# Mutations in a helical minibinder against a Leuconostoc NlpC/P60 protein

A histidine on a strand, able both to form hydrogen bonds and to offer its ring for packing, marked the binding site on this target, an NlpC/P60 domain-containing protein from Leuconostoc. The binder was a 77-residue minibinder. All structures and binding effects described here were computed, and none was measured.

Target sequence: MQNDYLKLALDNLGKTFNDYNSGRFVAQQLMRAQVPLPEGSHWDASPAHLIKQMHHLLGVLQATPGDLLFWGTQNAPYEVGIYVGGNHFIAVNNGDHVAKIQTLSRNWYPCIAGSIF

Starting binder sequence: MLAERLERILEELKEALEAYERGDLSAAERVVELFERLMRLMEGNAGSPVVSSFVILHADLILRASEVVEEVERRSQ

Folding the sequences together gives this model.
């Protein structure tokens, strides 16, 4: 059942998630897919909380579909998305709160990726 | 019109993907190109309910294609 949460995230494309940040969007898809997280403190749901729950961290170029992408620093990520493949990811945009497919770019690039497995 | 563009790209992607999965490795570049075109079109129209409806209907094929794209791109590194 790998990537069930990625499929759930894609099913929300174009929907508005008022009062959500990127961490809450990702955590919601993980909870809906019943992905077991190491810690029970999931309502924090921040990127900083999610990065601590990864099974391991890896370079962005090594990410596979379903891995999480983190922006900021490893110790203080401020944004998280779910990698789709081909340098594309889905995340809730902080500006308009819409779940969007976006392209990795040199202007705004993740610092690290995380694998839940 | 957007829906028609999405469906046309998807049909071509499905054909290329099936060819690649049957062992036609020459289809690999076509899968990558069509996947990129599809992602870019969806990104450019992210607020459209046409895009969300399209993805809901075709998510499994999109994810199959993403796995192939990652496989092909890793071999080129």
């Amino acid at each position: 059942m790998q990537n069930d949460y990625l499929k759930l995230a894609l099913d929300n494309l174009g929907k508005t998630f008022n009062d959500y940040n990127s961490g809450r969007f990702v955590a919601q898809q993980l909870m809906r897919a019943q992905v077991p997280l190491p810690e029970g403190s999931h309502w924090d749901a921040s990127p900083a909380h999610l990065i601590k729950q990864m099974h391991h961290l890896l370079g962005v170029l090594q990410a596979t579909p379903g891995d999480l992408l983190f922006w900021g620093t490893q110790n203080a990520p401020y944004e998280v998305g779910i990698y789709v493949g081909g340098n594309h990811f889905i995340a809730v945009n902080n500006g308009d709160h819409v779940a969007k497919i976006q392209t990795l770019s040199r202007n705004w690039y993740p610092c690290i990726a995380g694998s839940i497995f | 019109m957007l829906a028609e563009r999405l469906e046309r790209i998807l049909e071509e992607l499905k054909e290329a993907l099936e060819a690649y999965e049957r062992g036609d490795l020459s289809a690999a570049e076509r899968v990558v190109e069509l996947f990129e075109r599809l992602m870019r079109l969806m990104e450019g129209n992210a607020g459209s309910p046409v895009v969300s409806s399209f993805v809901i209907l075709h998510a499994d094929l999109i994810l199959r294609a993403s796995e192939v794209v990652e496989e092909v791109e890793r071999r080129s590194q």

Binder helix 2 lay against that histidine, H88, and the target strand from I101 to T103. Helix 3 ran along the target helix bearing L6, K7, L10 and D11. Each trial was made from, and compared with, the best design so far, called the parent sequence.

## Trial 1: A46G

A46G removed a methyl group in a binder loop that had rested against target K100. The variant came out behind in the prediction and was dropped. It could not be placed reliably on the target; lost packing or a more flexible loop may have been responsible.

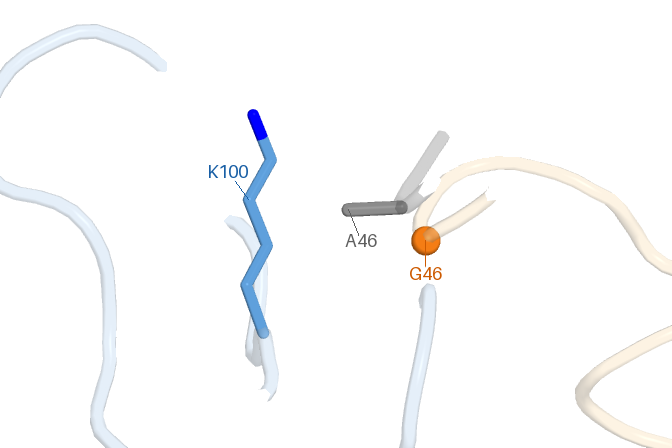
A46G beside target K100, with the old side chain in gray, the new one in orange and target residues in blue. The close-ups each come from a single predicted structure, whose polar contacts are dashed; the discussion ignores those that don't recur across predictions.

## Trial 2: E43G/A46G

The same loop mutation was paired with E43G in helix 2. Binder E43 had packed against target I101 and Q102 and hydrogen-bonded to the side chain and backbone of T103. Predicted affinity was lower, and no dependable complex emerged. Glycine cannot make those side-chain bonds, but since A46G was unfavorable alone, the cost of E43G remained unclear.

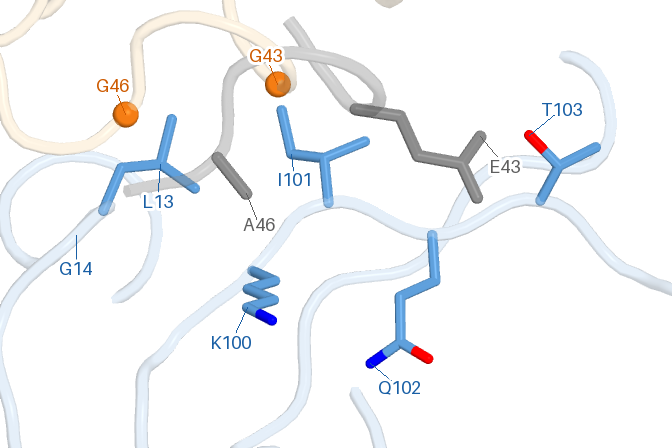
E43G/A46G with target L13, G14 and K100 through T103.

## Trial 3: S52Q

S52Q lengthened a helix 3 residue that had only grazed target L13. The predicted effect was positive, and the variant became the parent sequence. Q52 packed against target G14 and hydrogen-bonded to its backbone, while binder V51 lost its contact with L13. Glutamine's extra reach probably suited this loop, where glycine leaves the backbone accessible.

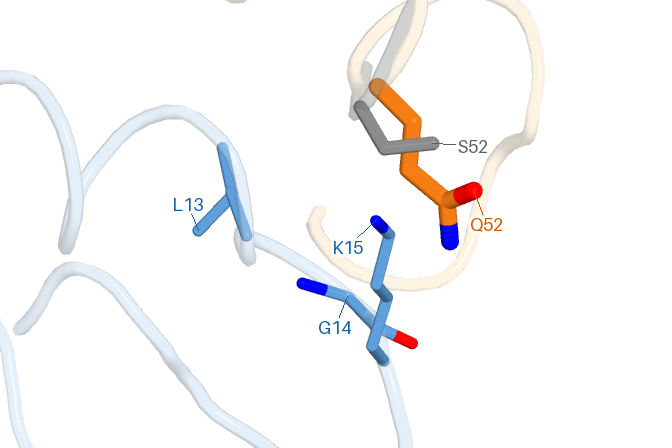
S52Q with target L13, G14 and K15.

## Trial 4: L34A/E36D

Two helix 2 side chains were shortened: L34, which had no consistent target contact, and E36, which had hydrogen-bonded to target H88. The result was a better predicted binder, and both mutations were kept. D36 retained the bond, A34 still made no lasting contact, and binder M42 now packed against target I101. The less flexible aspartate may have held the histidine more economically, but neither mutation was tested alone.

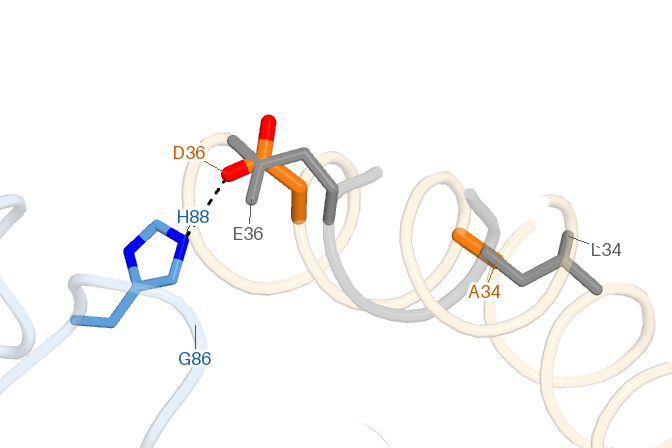
L34A/E36D with target G86 and H88.

## Trial 5: S66A

In helix 3, S66A removed a hydroxyl that had hydrogen-bonded to the backbone of target V84. This variant came out ahead in the prediction and became the parent sequence. A66 only brushed target P65 and V84, so new contacts did not explain the gain. Alanine favors helices, and the serine's bond may not have repaid the cost of shedding water.

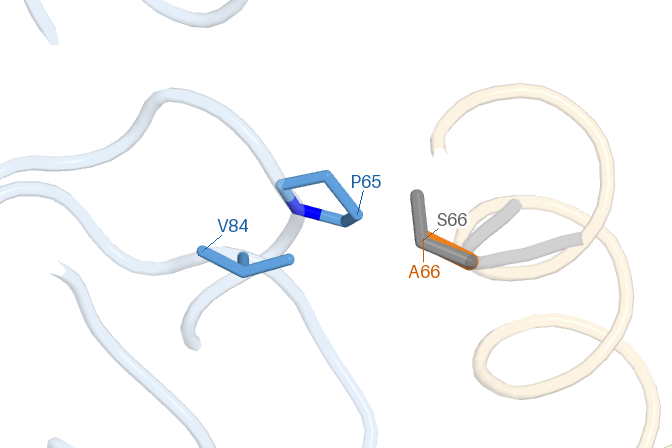
S66A with target P65 and V84.

## Trial 6: R74T

R74T replaced a helix 3 arginine that had lightly touched target T64. Predicted affinity was much lower, so arginine stayed. The variant's placement was uncertain, and so light a contact hardly explained the loss. Threonine's branched side chain may have weakened the helix, or the positive charge may have mattered.

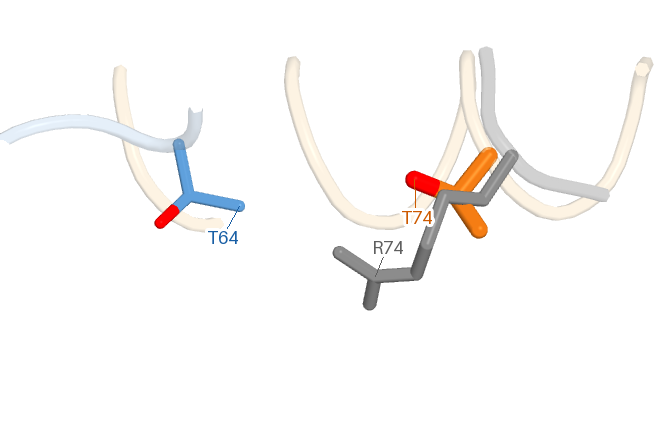
R74T with target T64.

## Trial 7: M39H

M39H changed the helix 2 methionine that had nestled against target H88 and I101. By the model, the variant was far less likely to bind, and it was discarded. No reliable arrangement was found. A rigid, polar ring presumably fitted this surface less well than a flexible, nonpolar chain.

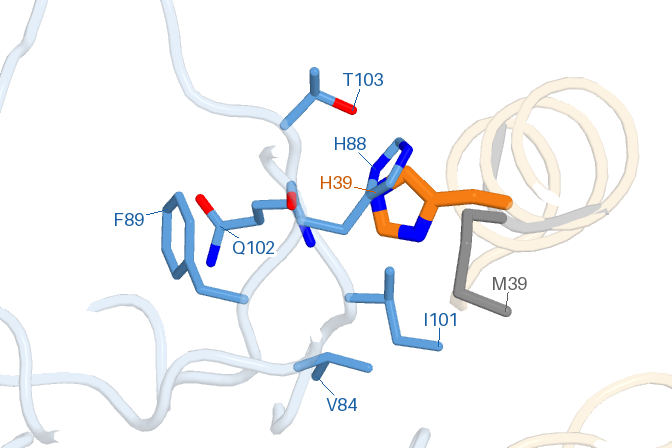
M39H laid onto the earlier design's pose, with target residues including V84, H88 and I101.

## Trial 8: F35H

F35H altered a helix 2 ring that had skimmed target V84, G85, G86 and H88. The predicted effect was strongly negative, and F35 was retained. H35 lightly touched only G85 and H88; binder M39 gained packing against V84, and binder E67 lost its hydrogen bond to target N3. Phenylalanine may have supplied nonpolar bulk that supported the interface or the binder's own fold.

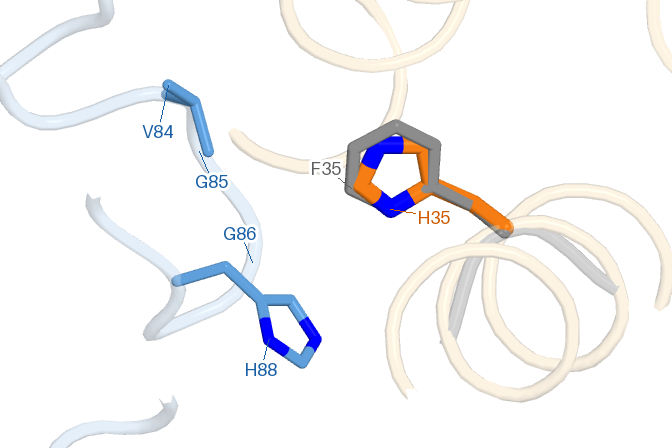
F35H with target V84, G85, G86 and H88.

## Trial 9: F35V

The same phenylalanine, with its light contacts around target G85, was changed to valine. This made a much poorer predicted binder, with no trustworthy placement, and was set aside. Nonpolar character alone was apparently insufficient, suggesting that the ring's size and shape mattered.

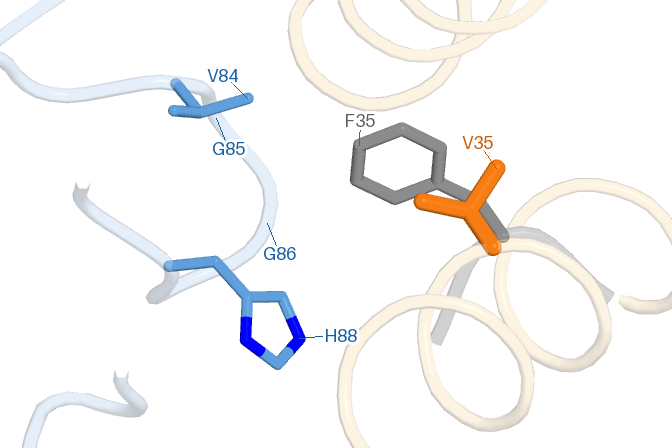
F35V with target V84, G85, G86 and H88.

## Trial 10: D36L

D36L put a nonpolar side chain where the binder had hydrogen-bonded to target H88. It came out behind in the prediction, so D36 stayed. L36 packed against target G86 instead. Binder F35 and A46 gained packing against G85 and L13, respectively, while M39 lost I101 and V55 lost L13. The rearranged packing seemingly could not compensate for the missing bond.

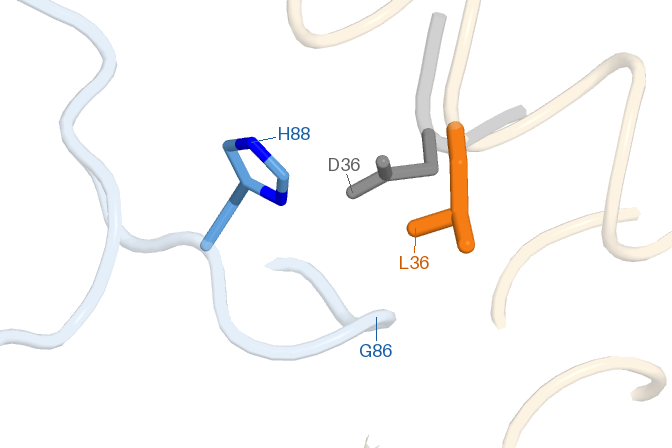
D36L with target G86 and H88.

## Trial 11: E43G/V55F

This pair removed the glutamate that had engaged target I101 through T103 and enlarged a helix 3 valine that had rested on target L10 and L13. Predicted affinity was far lower, and neither mutation was kept. G43 scarcely reached I101, while F55 lay against K7, L10 and D11. Binder F35 gained packing against G85, as did M42 and A46 against L13, but D60 lost its salt bridge to K7 and L63 lost L10. Either the missing hydrogen bonds or crowding by the ring could have been responsible.

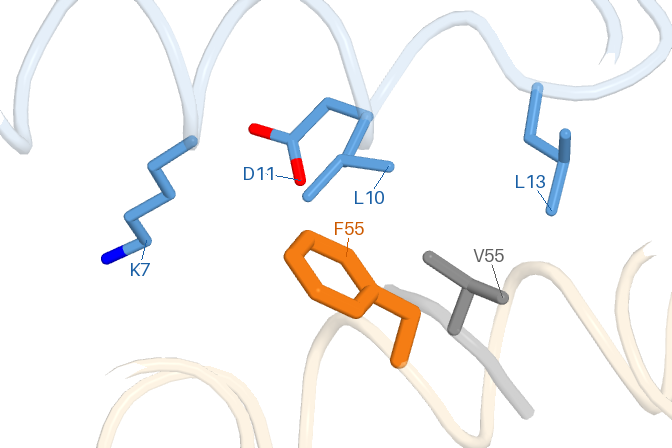
V55F with target K7, L10, D11 and L13.

## Trial 12: D60I

D60I replaced the helix 3 aspartate that had formed a salt bridge with target K7. The variant came out far behind in the prediction and was rejected. Its position on the target was unresolved. Isoleucine cannot balance a lysine's charge, which probably contributed to the loss.

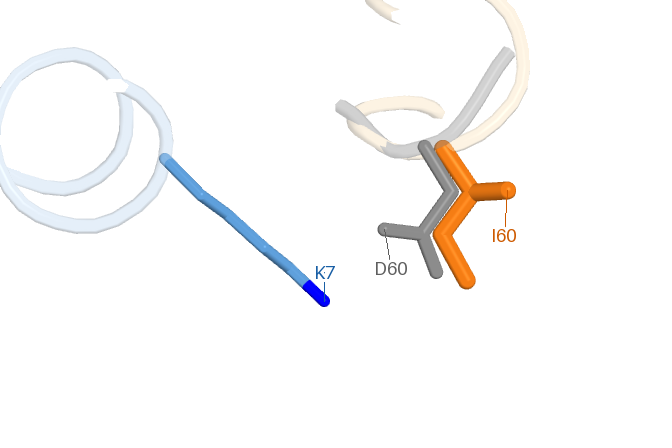
D60I laid onto the earlier design's pose, with target K7.

## Trial 13: F35I/D60G

These mutations replaced both the binder ring near target G85 and the charged partner of target K7. By the model, binding was much less likely, and the parent sequence stood. No convincing complex was obtained. Other substitutions at each position had already been costly, so the loss could not be assigned to either one.

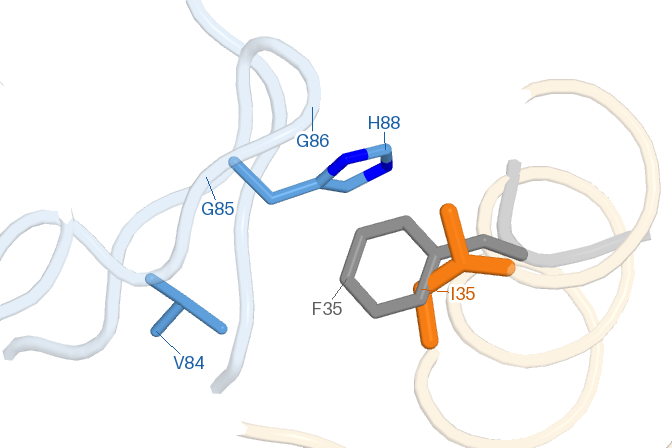
F35I with target V84, G85, G86 and H88.

## Trial 14: L63A

L63A trimmed the helix 3 leucine that had packed against target L6, K7 and L10. The predicted effect was large and negative, so leucine was retained. The binder took a different position, with A63 making a backbone hydrogen bond to target N75. The leucine had probably anchored it on the nonpolar face of the target helix.

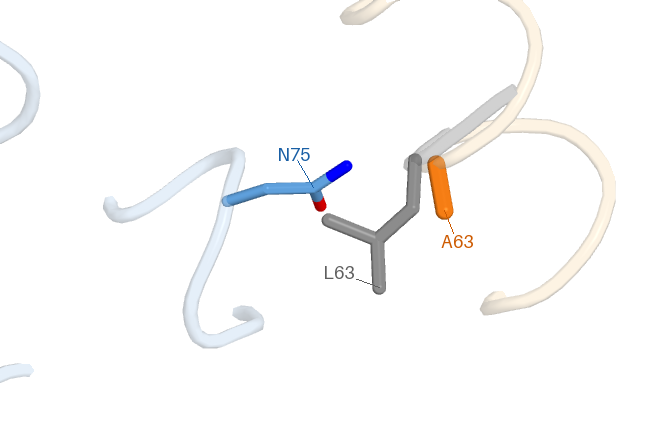
L63A with target N75, the old binder laid onto the new pose.

## Trial 15: L63D

L63D placed a charge where that leucine had met target L6, K7 and L10. The variant was a poorer predicted binder and was dropped. Again the binder sat differently, with D63 hydrogen-bonding to target T73 and packing against T73 and N75. This also suggested a lost anchor, although the new contacts may have made the penalty smaller than for alanine.

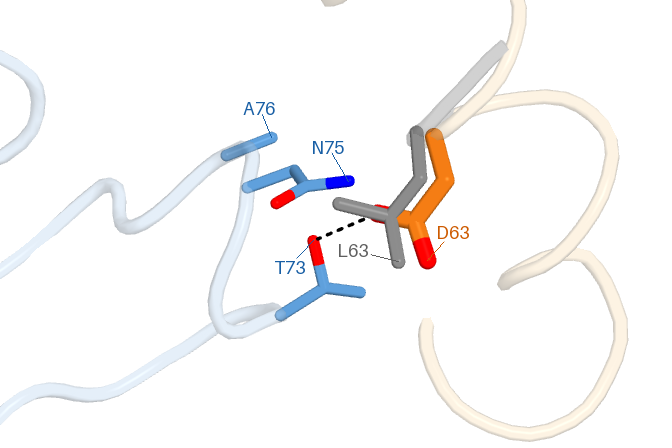
L63D with target T73, N75 and A76, the old binder laid onto the new pose.

## Trial 16: M39Y

M39Y introduced a large aromatic side chain where methionine had contacted target H88 and I101. Predicted affinity was much lower, and M39 stayed. As with histidine, the complex could not be modelled reliably, suggesting that this space accommodated a pliable chain better than a ring.

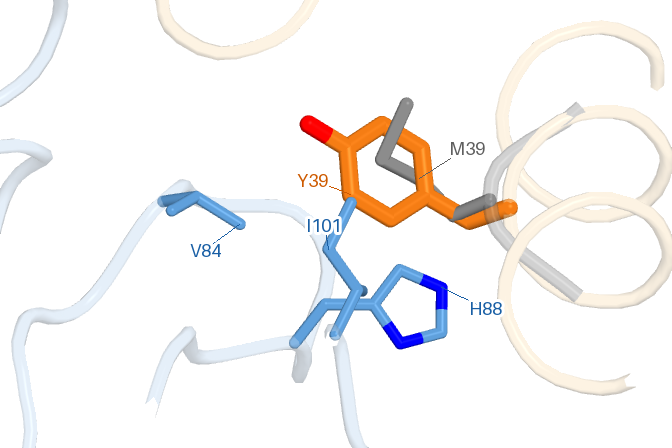
M39Y with target V84, H88 and I101.

## L34A/E36D/S52Q/S66A in the whole complex

The best design was the parent sequence established in trial 5, carrying L34A/E36D/S52Q/S66A. It came out far ahead of the start in the prediction, and its interface was modelled with confidence.

Final binder sequence: MLAERLERILEELKEALEAYERGDLSAAERVVEAFDRLMRLMEGNAGSPVVQSFVILHADLILRAAEVVEEVERRSQ

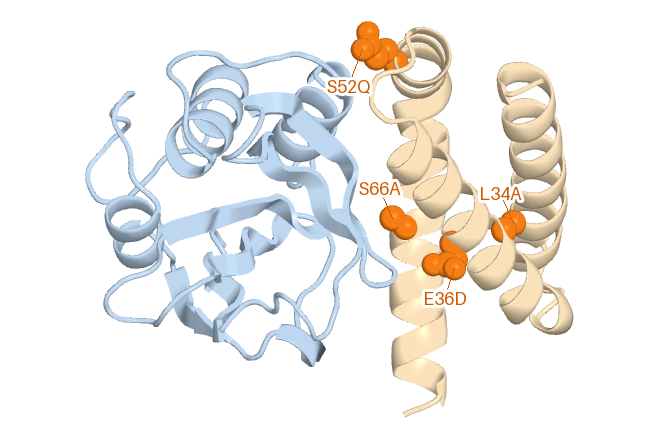
The whole final complex, with the target in pale blue, the binder in pale orange and side chains that differ from the start as orange spheres.

## What the predictions favored

On binder helix 2, the predictions favored phenylalanine at 35, a hydrogen-bonding acid at 36 facing target H88, and flexible methionine at 39 against H88 and I101. Binder M42 added packing against I101 and E43 bonded to T103, though neither was tested alone.

On helix 3, they favored glutamine at 52 to reach the target G14 backbone, aspartate at 60 to pair with K7, leucine at 63 against L6, K7 and L10, and alanine over serine at 66. Binder V55, A59 and E70 supplied further packing, and E67 bonded to target N3.

The changes to avoid, by the model, were smaller residues at binder position 35, rings at 39, nonpolar replacements at 36 or 60, a small or charged residue at 63, glycine at 46, threonine at 74 and the E43G/V55F pair. As F35 and R74 showed, light contact with the target did not make a residue safe to change.